# A nanobody against the helical face of a DinB-like protein

The surface covered by this nanobody was a largely helical patch on a DinB-like domain-containing protein from Paenibacillus. One stretch of the target displayed leucine and serine among long, positively charged side chains, while another mixed leucines with acidic residues.

Target sequence: MEEMIWRQLDFVRSQTLKLVRTIPEEKLTMIPAGFRNHMLWNLGHLALVLDKYAYSFTGRTPKLPAIYQELFANGTVPAEWSSESPALDEILKVLEDQPLQVKAELSGRLEEKIDPYTTSSGYRIETVGQLINFTTYHEGMHFSVLKLYNKIV

Starting nanobody: QVQLVESGGGPVEAGGSLRLSCAASGRTYLITIMAWFRQAPGKEREFLSVLRLSSGETSIADSVKGRFTMSRDPAKITVYLQMNGLKPEDTAVYYCAAGIFLGSLEYLTLEDFDDWGQGTQVTVSS

Predicted complex (target, then binder):
Amino acid sequence: MEEMIWRQLDFVRSQTLKLVRTIPEEKLTMIPAGFRNHMLWNLGHLALVLDKYAYSFTGRTPKLPAIYQELFANGTVPAEWSSESPALDEILKVLEDQPLQVKAELSGRLEEKIDPYTTSSGYRIETVGQLINFTTYHEGMHFSVLKLYNKIV
Amino acid sequence: QVQLVESGGGPVEAGGSLRLSCAASGRTYLITIMAWFRQAPGKEREFLSVLRLSSGETSIADSVKGRFTMSRDPAKITVYLQMNGLKPEDTAVYYCAAGIFLGSLEYLTLEDFDDWGQGTQVTVSS
């Protein structure tokens, strides 16, 4: 059911923001020993991935500035950044607003077909709704990374 | 951290009115909702109303609909509970709460609220 997908998207993002609220701001840019990114990178990455799945992969115009792709795409690392990162409060505002914006644009359209897309983990996705549903799994993975990083930095 | 300070409680005669205030301070950019609860002696904490800070959207418990109204001052992170037609059964400690919740307000639970005020006593005499 479409409503279940929207409730899950809202819940998952709410949990991410609640977690970030418990983390001292100075920890967000600490890179844990043995890792190559930090919590701030993971937050920007969450914003980027939802933007790509909701808009780019559904044939719509992306909403985020190009800097998000440059700094937060898979394979990027903070130590190699050549541009200044958006401020924490900007990234948090984007994260807060995204679920409502995505729902406003895609409500009633979740059964629309897309050009089939296979995730890096091998999951085949063929509809708008499957794209949005996958992002909640993806965000859960990064939520767990945030929890781990907070304990070890 | 977000700190919440309630004010405006006190004794009131049945049929009277009170206006409660809750001022939020600290890292208020990390909250999305503010709410009023109450707890009478020996009872569980009861939800009264919630307001989404970004839109001003409110939801009010059926038990107080028509008598209680929630509002905000957008210039300050301050919310109000206007309580009219007060009854002795409205006697309770009234709590302000804040949290992060992005979904429809009808799905709120107690766990969605991370910050709580100390409470302000409302005592309605007959």

Every verdict on binding came from evaluating predicted interfaces, so structures and outcomes alike were computed, not measured. Residues were numbered sequentially along each chain, without an antibody scheme.

Initially, the binder's CDR1 loop rested against target R21, L92 and E96, and its CDR3 loop ran along the target from R7 to R21. All substitutions were in the binder, and each mutant was built on the running best.

## Around target K18, R21 and E96

The mutant carrying E106→R and D114→F ranked far better than the start and became the running best. In CDR3, E106 had lacked a steady partner, whereas R106 formed a salt bridge with target E3. Binder D114 had paired with the charges of target K18 and R21, and F114 packed against those same residues, whose long hydrocarbon stems can support a ring.

Elsewhere, binder Y29 reached target D89, and binder L102 reached target L17. Target K18 lost its backbone hydrogen bonds with binder I100 and D112 but gained a salt bridge to D112. Neither substitution could be credited separately.

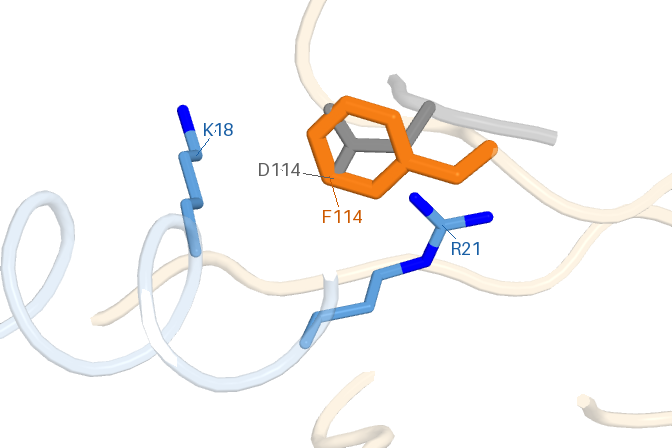
D114→F beside target K18 and R21, with the old side chain in gray, the new one in orange and target residues in blue. Each close-up shows one of several predicted models, with close polar atoms joined by dashes; the text follows the consensus of the predictions, so the two can differ.

Combining T32→S with D115→Q sharply reduced predicted binding. T32 in CDR1 had rested on target E96, and D115 in CDR3 had formed a salt bridge with target R21. The mutant could not be placed reliably, so its contacts were unknown. Losing threonine's methyl group, aspartate's charge or both may have been responsible, and the pair was dropped.

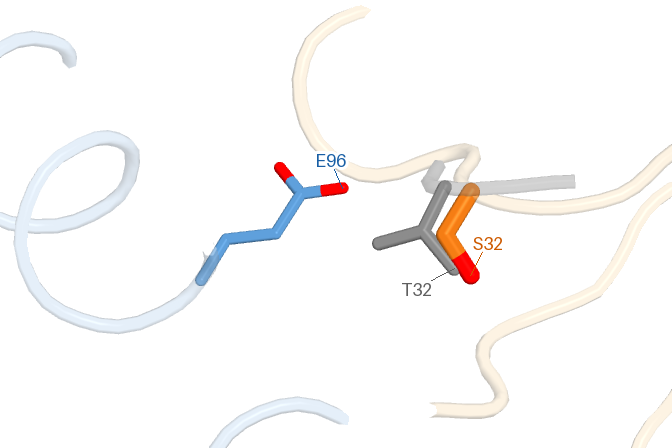
T32→S beside target E96.

T32→Y, again with D115→Q, also ranked far worse than the running best. A bulky ring replaced the small side chain next to target E96, and no dependable binding arrangement emerged. Because this mutant and the previous one both removed the charge facing target R21, D115→Q was a plausible common cause, although it was never tested alone.

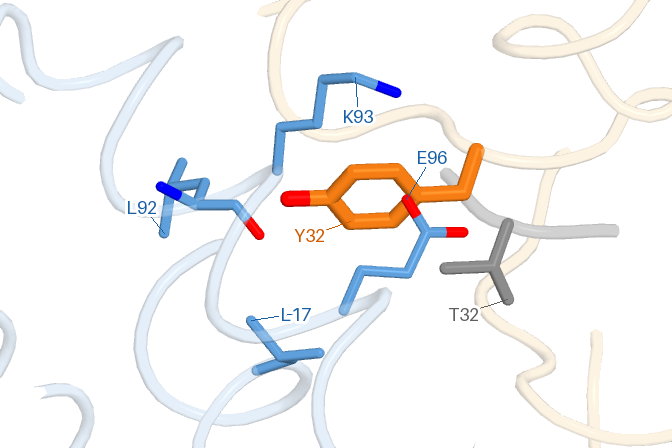
T32→Y with target L17, L92, K93 and E96.

## CDR3 along target S14, L17 and K18

With F101→N and D112→S, the modelled interaction became much weaker. Binder F101 had only grazed target S14, while binder D112 had paired with target K18. The mutant's position on the target was uncertain. Serine cannot form a salt bridge, which suggested one explanation, but removing the phenylalanine might also have disturbed the loop.

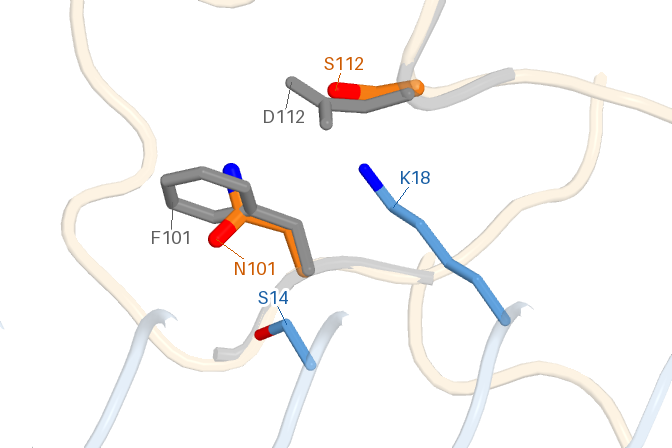
F101→N and D112→S with target S14 and K18.

On its own, L102→Q ranked far worse. This CDR3 leucine had nestled against target R13, S14, L17 and E96, with a backbone hydrogen bond to S14. With glutamine, the prediction no longer settled on a trustworthy complex. Glutamine retains the same backbone groups, so the likely problem was a polar amide where a branched, nonpolar side chain had fitted.

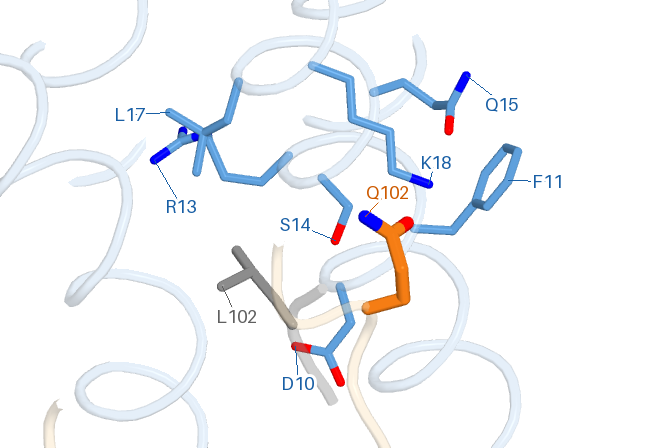
L102→Q, laid onto the earlier design's pose, among target residues including R13, S14 and L17.

Predicted binding fell steeply with I100→Q. Binder I100 had lain against target L17, K18 and R21, and the mutant gave no reliable placement. The leucine and the stems of the charged residues probably offered a nonpolar surface that suited isoleucine better than an amide.

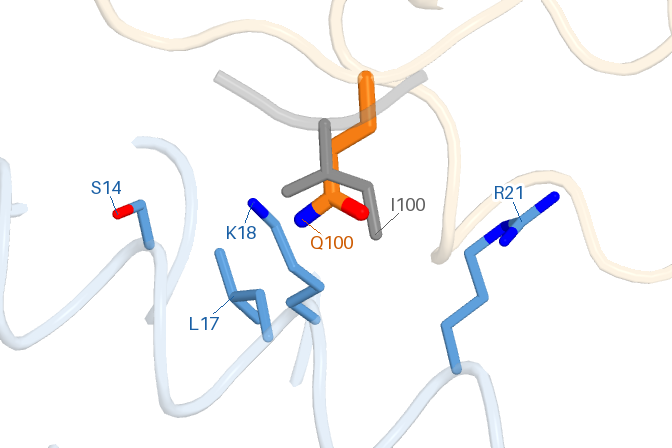
I100→Q with target S14, L17, K18 and R21.

## CDR2, CDR1 and the target's L88–D97 stretch

S54→N together with D115→L ranked far below the running best. S54 in CDR2 had only brushed target K93 and E96, whereas leucine at binder position 115 could not reproduce the salt bridge to target R21. The new contacts could not be read with confidence. Suspicion again fell on the missing aspartate, without excluding an effect of the asparagine.

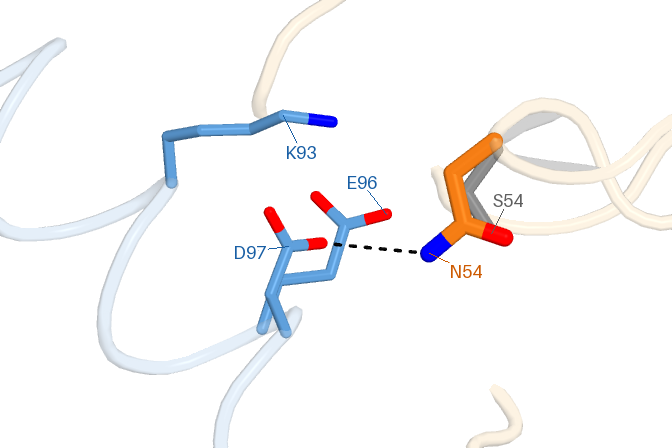
S54→N near target K93, E96 and D97.

Pairing Y29→F with F114→Y greatly weakened the modelled interaction. Binder F29 still packed against target L88, D89 and L92, and binder Y114 still lay on target K18 and R21. However, removing the CDR1 tyrosine's hydroxyl eliminated its hydrogen bond to target E25, and binder L102 lost contact with target E96. The missing hydrogen bond was a reasonable explanation, although the hydroxyl added at position 114 could also have carried a cost.

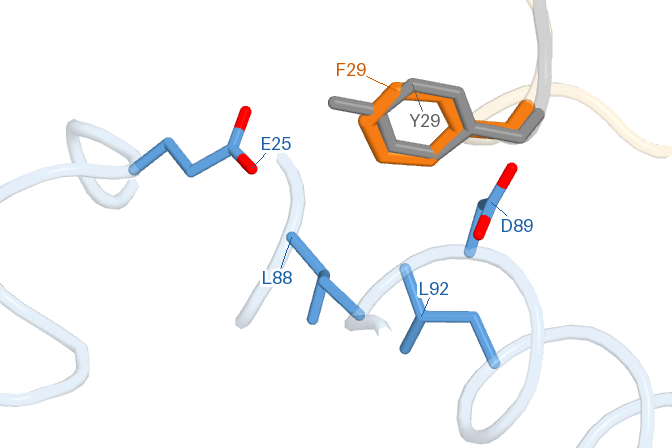
Y29→F with target E25, L88, D89 and L92.

## CDR3 over the target's D10–K18 stretch

The L102→R mutant ranked far worse. Leucine's packing around target S14 and L17 gave way to a complex too uncertain to interpret. Arginine is longer and positively charged, so it probably fitted poorly on this surface and may have been repelled by target R13.

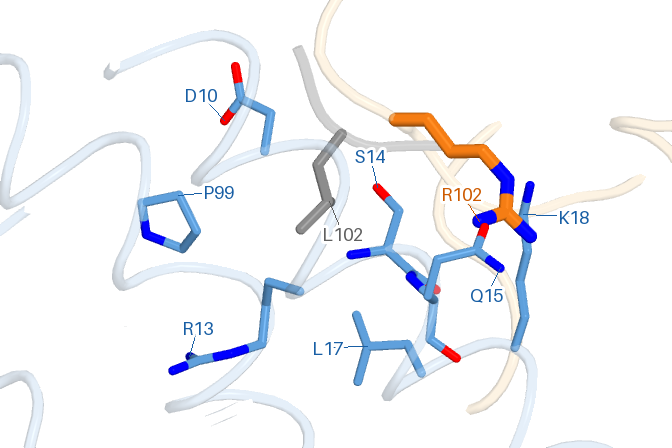
L102→R, superimposed on the earlier design's pose, with target residues including D10, R13, S14 and L17.

L102→F with F114→Y reduced predicted binding by a large margin. No credible arrangement showed whether the rings preserved the old contacts, around target L17 for position 102 and target K18 and R21 for position 114. Phenylalanine is nonpolar like leucine, which hinted that shape mattered too. Yet F114→Y had already appeared in a much lower-ranked mutant, so the blame could not be assigned.

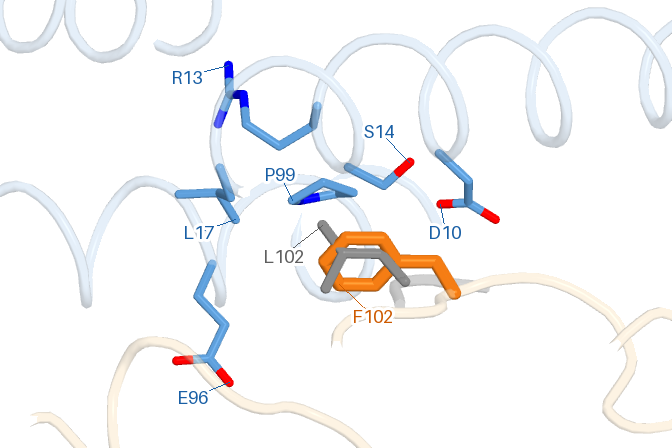
L102→F among target D10, R13, S14, L17, E96 and P99.

After the single substitution D112→Y, the modelled interaction was far weaker. A large neutral ring replaced the carboxylate that had paired with target K18, and the binder's placement became doubtful. Both small serine and bulky tyrosine had now accompanied large losses, making charge a simpler explanation than size. The running best still carried only E106→R and D114→F.

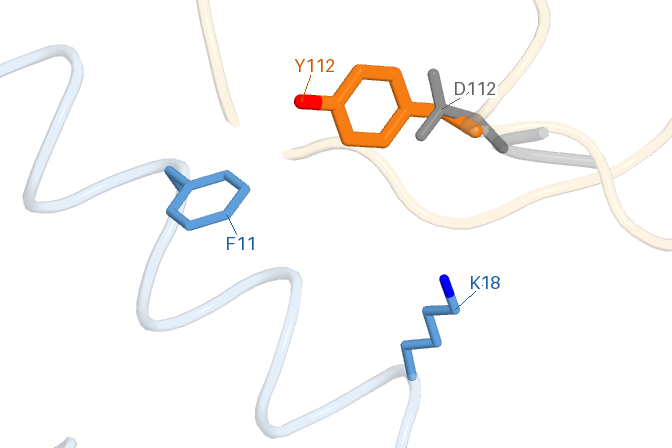
D112→Y beside target F11 and K18.

## The CDR2 and CDR3 rim

S55→T with E111→D ranked better, and both were carried forward. In CDR2, S55 had made no consistent contact, while T55 lightly touched target L100, perhaps through its extra methyl group. Binder position 111 had no steady target partner before or after shortening. So faint a contact hardly explained the gain, and either substitution could have contributed.

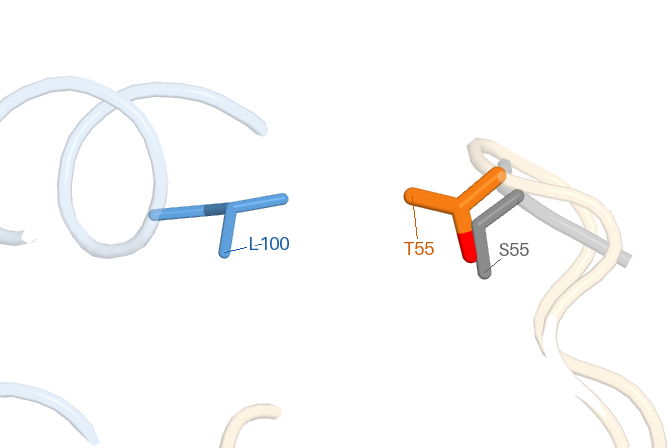
S55→T beside target L100.

Predicted binding was essentially unchanged by F101→H and S104→D, so neither was kept. Binder H101 skimmed target S14 as phenylalanine had, and neither serine nor aspartate at binder position 104 engaged the target steadily. Their marginal involvement probably left room for different chemistry.

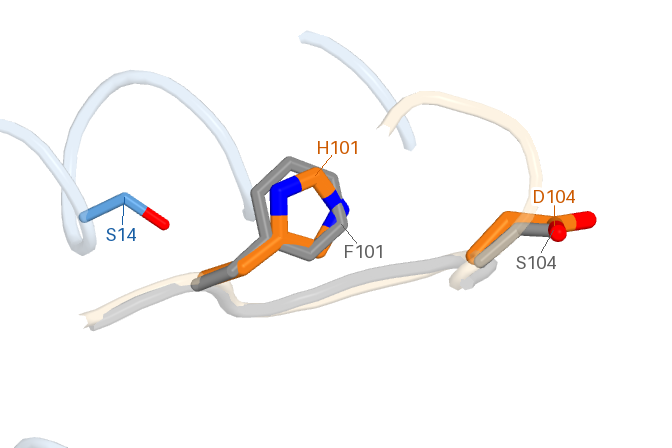
F101→H and S104→D with target S14.

L105→F improved predicted binding and joined the running best. Neither side chain at this CDR3 position made lasting contact with the target, and binder L102 actually lost its packing against target E96. The contacts did not explain the improvement, though an effect on loop shape was conceivable.

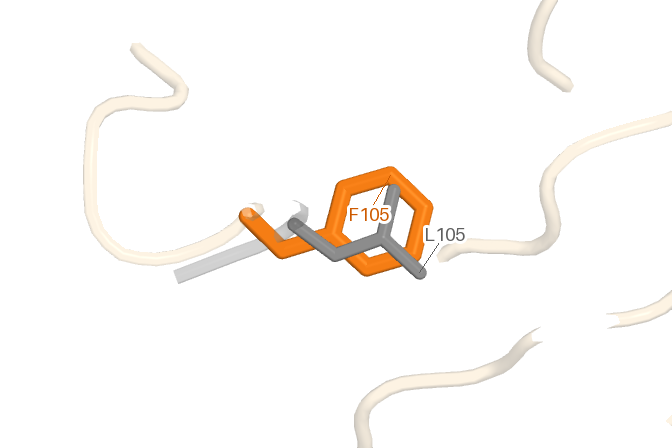
L105→F, with no target residue close enough to be drawn.

## CDR1 and CDR3 around target L17 and R21

The mutant with L30→F and L102→K ranked far worse and was discarded. L30 in CDR1 had leaned on target R21, while binder L102 had covered target D10, R13, S14 and L17. Where the replacements sat could not be established. A charged lysine at position 102 fitted the pattern of losses whenever that leucine was replaced, but the larger ring at position 30 may have contributed.

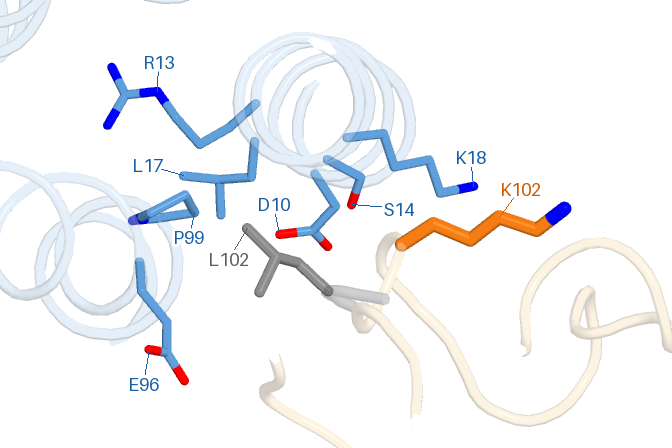
L102→K, overlaid on the earlier design's pose, with target residues including D10, R13, S14 and L17.

I100→T made the modelled interaction much weaker and was not retained. The smaller, more polar threonine still packed against target L17 and K18 but no longer reached R21. CDR1 contacts changed too, as binder L30 picked up target L17, V20 and L92. Meanwhile, target E25 lost its salt bridge with binder R27 and its hydrogen bond with binder Y29, which also left target D89. Alongside the glutamine result, this suggested that isoleucine's nonpolar bulk helped seat both loops.

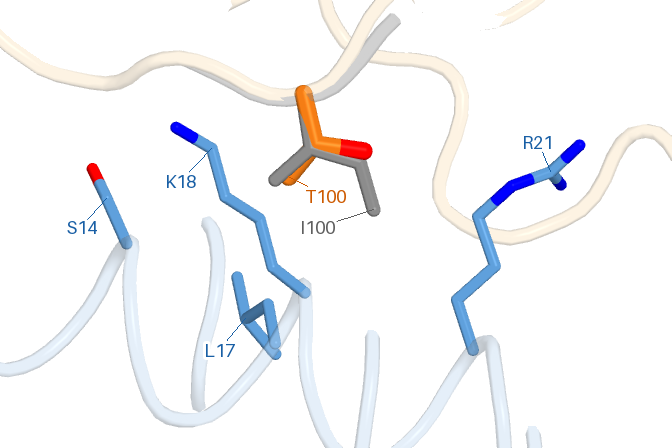
I100→T with target S14, L17, K18 and R21.

## The whole interface

The overall best design carried S55→T, L105→F, E106→R, E111→D and D114→F. It ranked far better than the start, and its interface was predicted with confidence.

Final nanobody: QVQLVESGGGPVEAGGSLRLSCAASGRTYLITIMAWFRQAPGKEREFLSVLRLSTGETSIADSVKGRFTMSRDPAKITVYLQMNGLKPEDTAVYYCAAGIFLGSFRYLTLDDFFDWGQGTQVTVSS

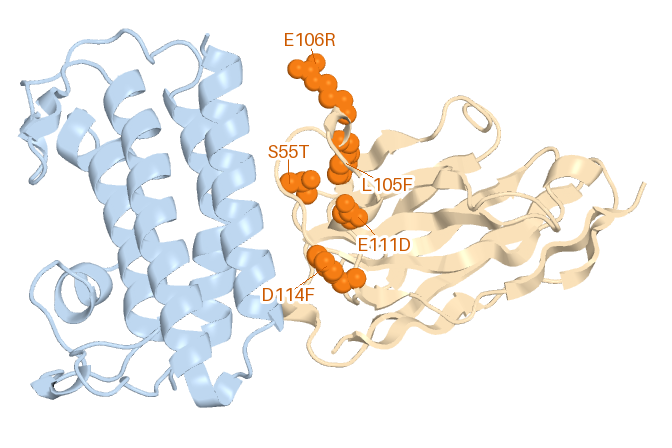
The final complex, with the target in pale blue, the binder in pale orange and side chains that differ from the start as orange spheres.

For this target, the predictions favored branched, nonpolar side chains at the center: binder I100 against target L17, K18 and R21, and binder L102 against target D10, R13, S14 and L17. Around them, they favored complementary charges, with binder D112 facing target K18 and binder D115 facing target R21. Binder F114 on target K18 and R21 and binder R106 opposite target E3 were favored as a pair.

In CDR1, the preferred design kept Y29 and R27 engaged with target E25, L30 on target R21 and T32 on target E96. At the rim, the predictions favored binder F105 and the T55/D111 combination, for reasons that remained unclear.

The changes most clearly disfavored were polar replacements for binder I100, polar or charged replacements for L102, and loss of the aspartate at 112. On the less certain evidence of paired substitutions, the predictions also argued against neutralizing D115, putting a ring at 102, and removing the Y29 hydroxyl while adding one at 114.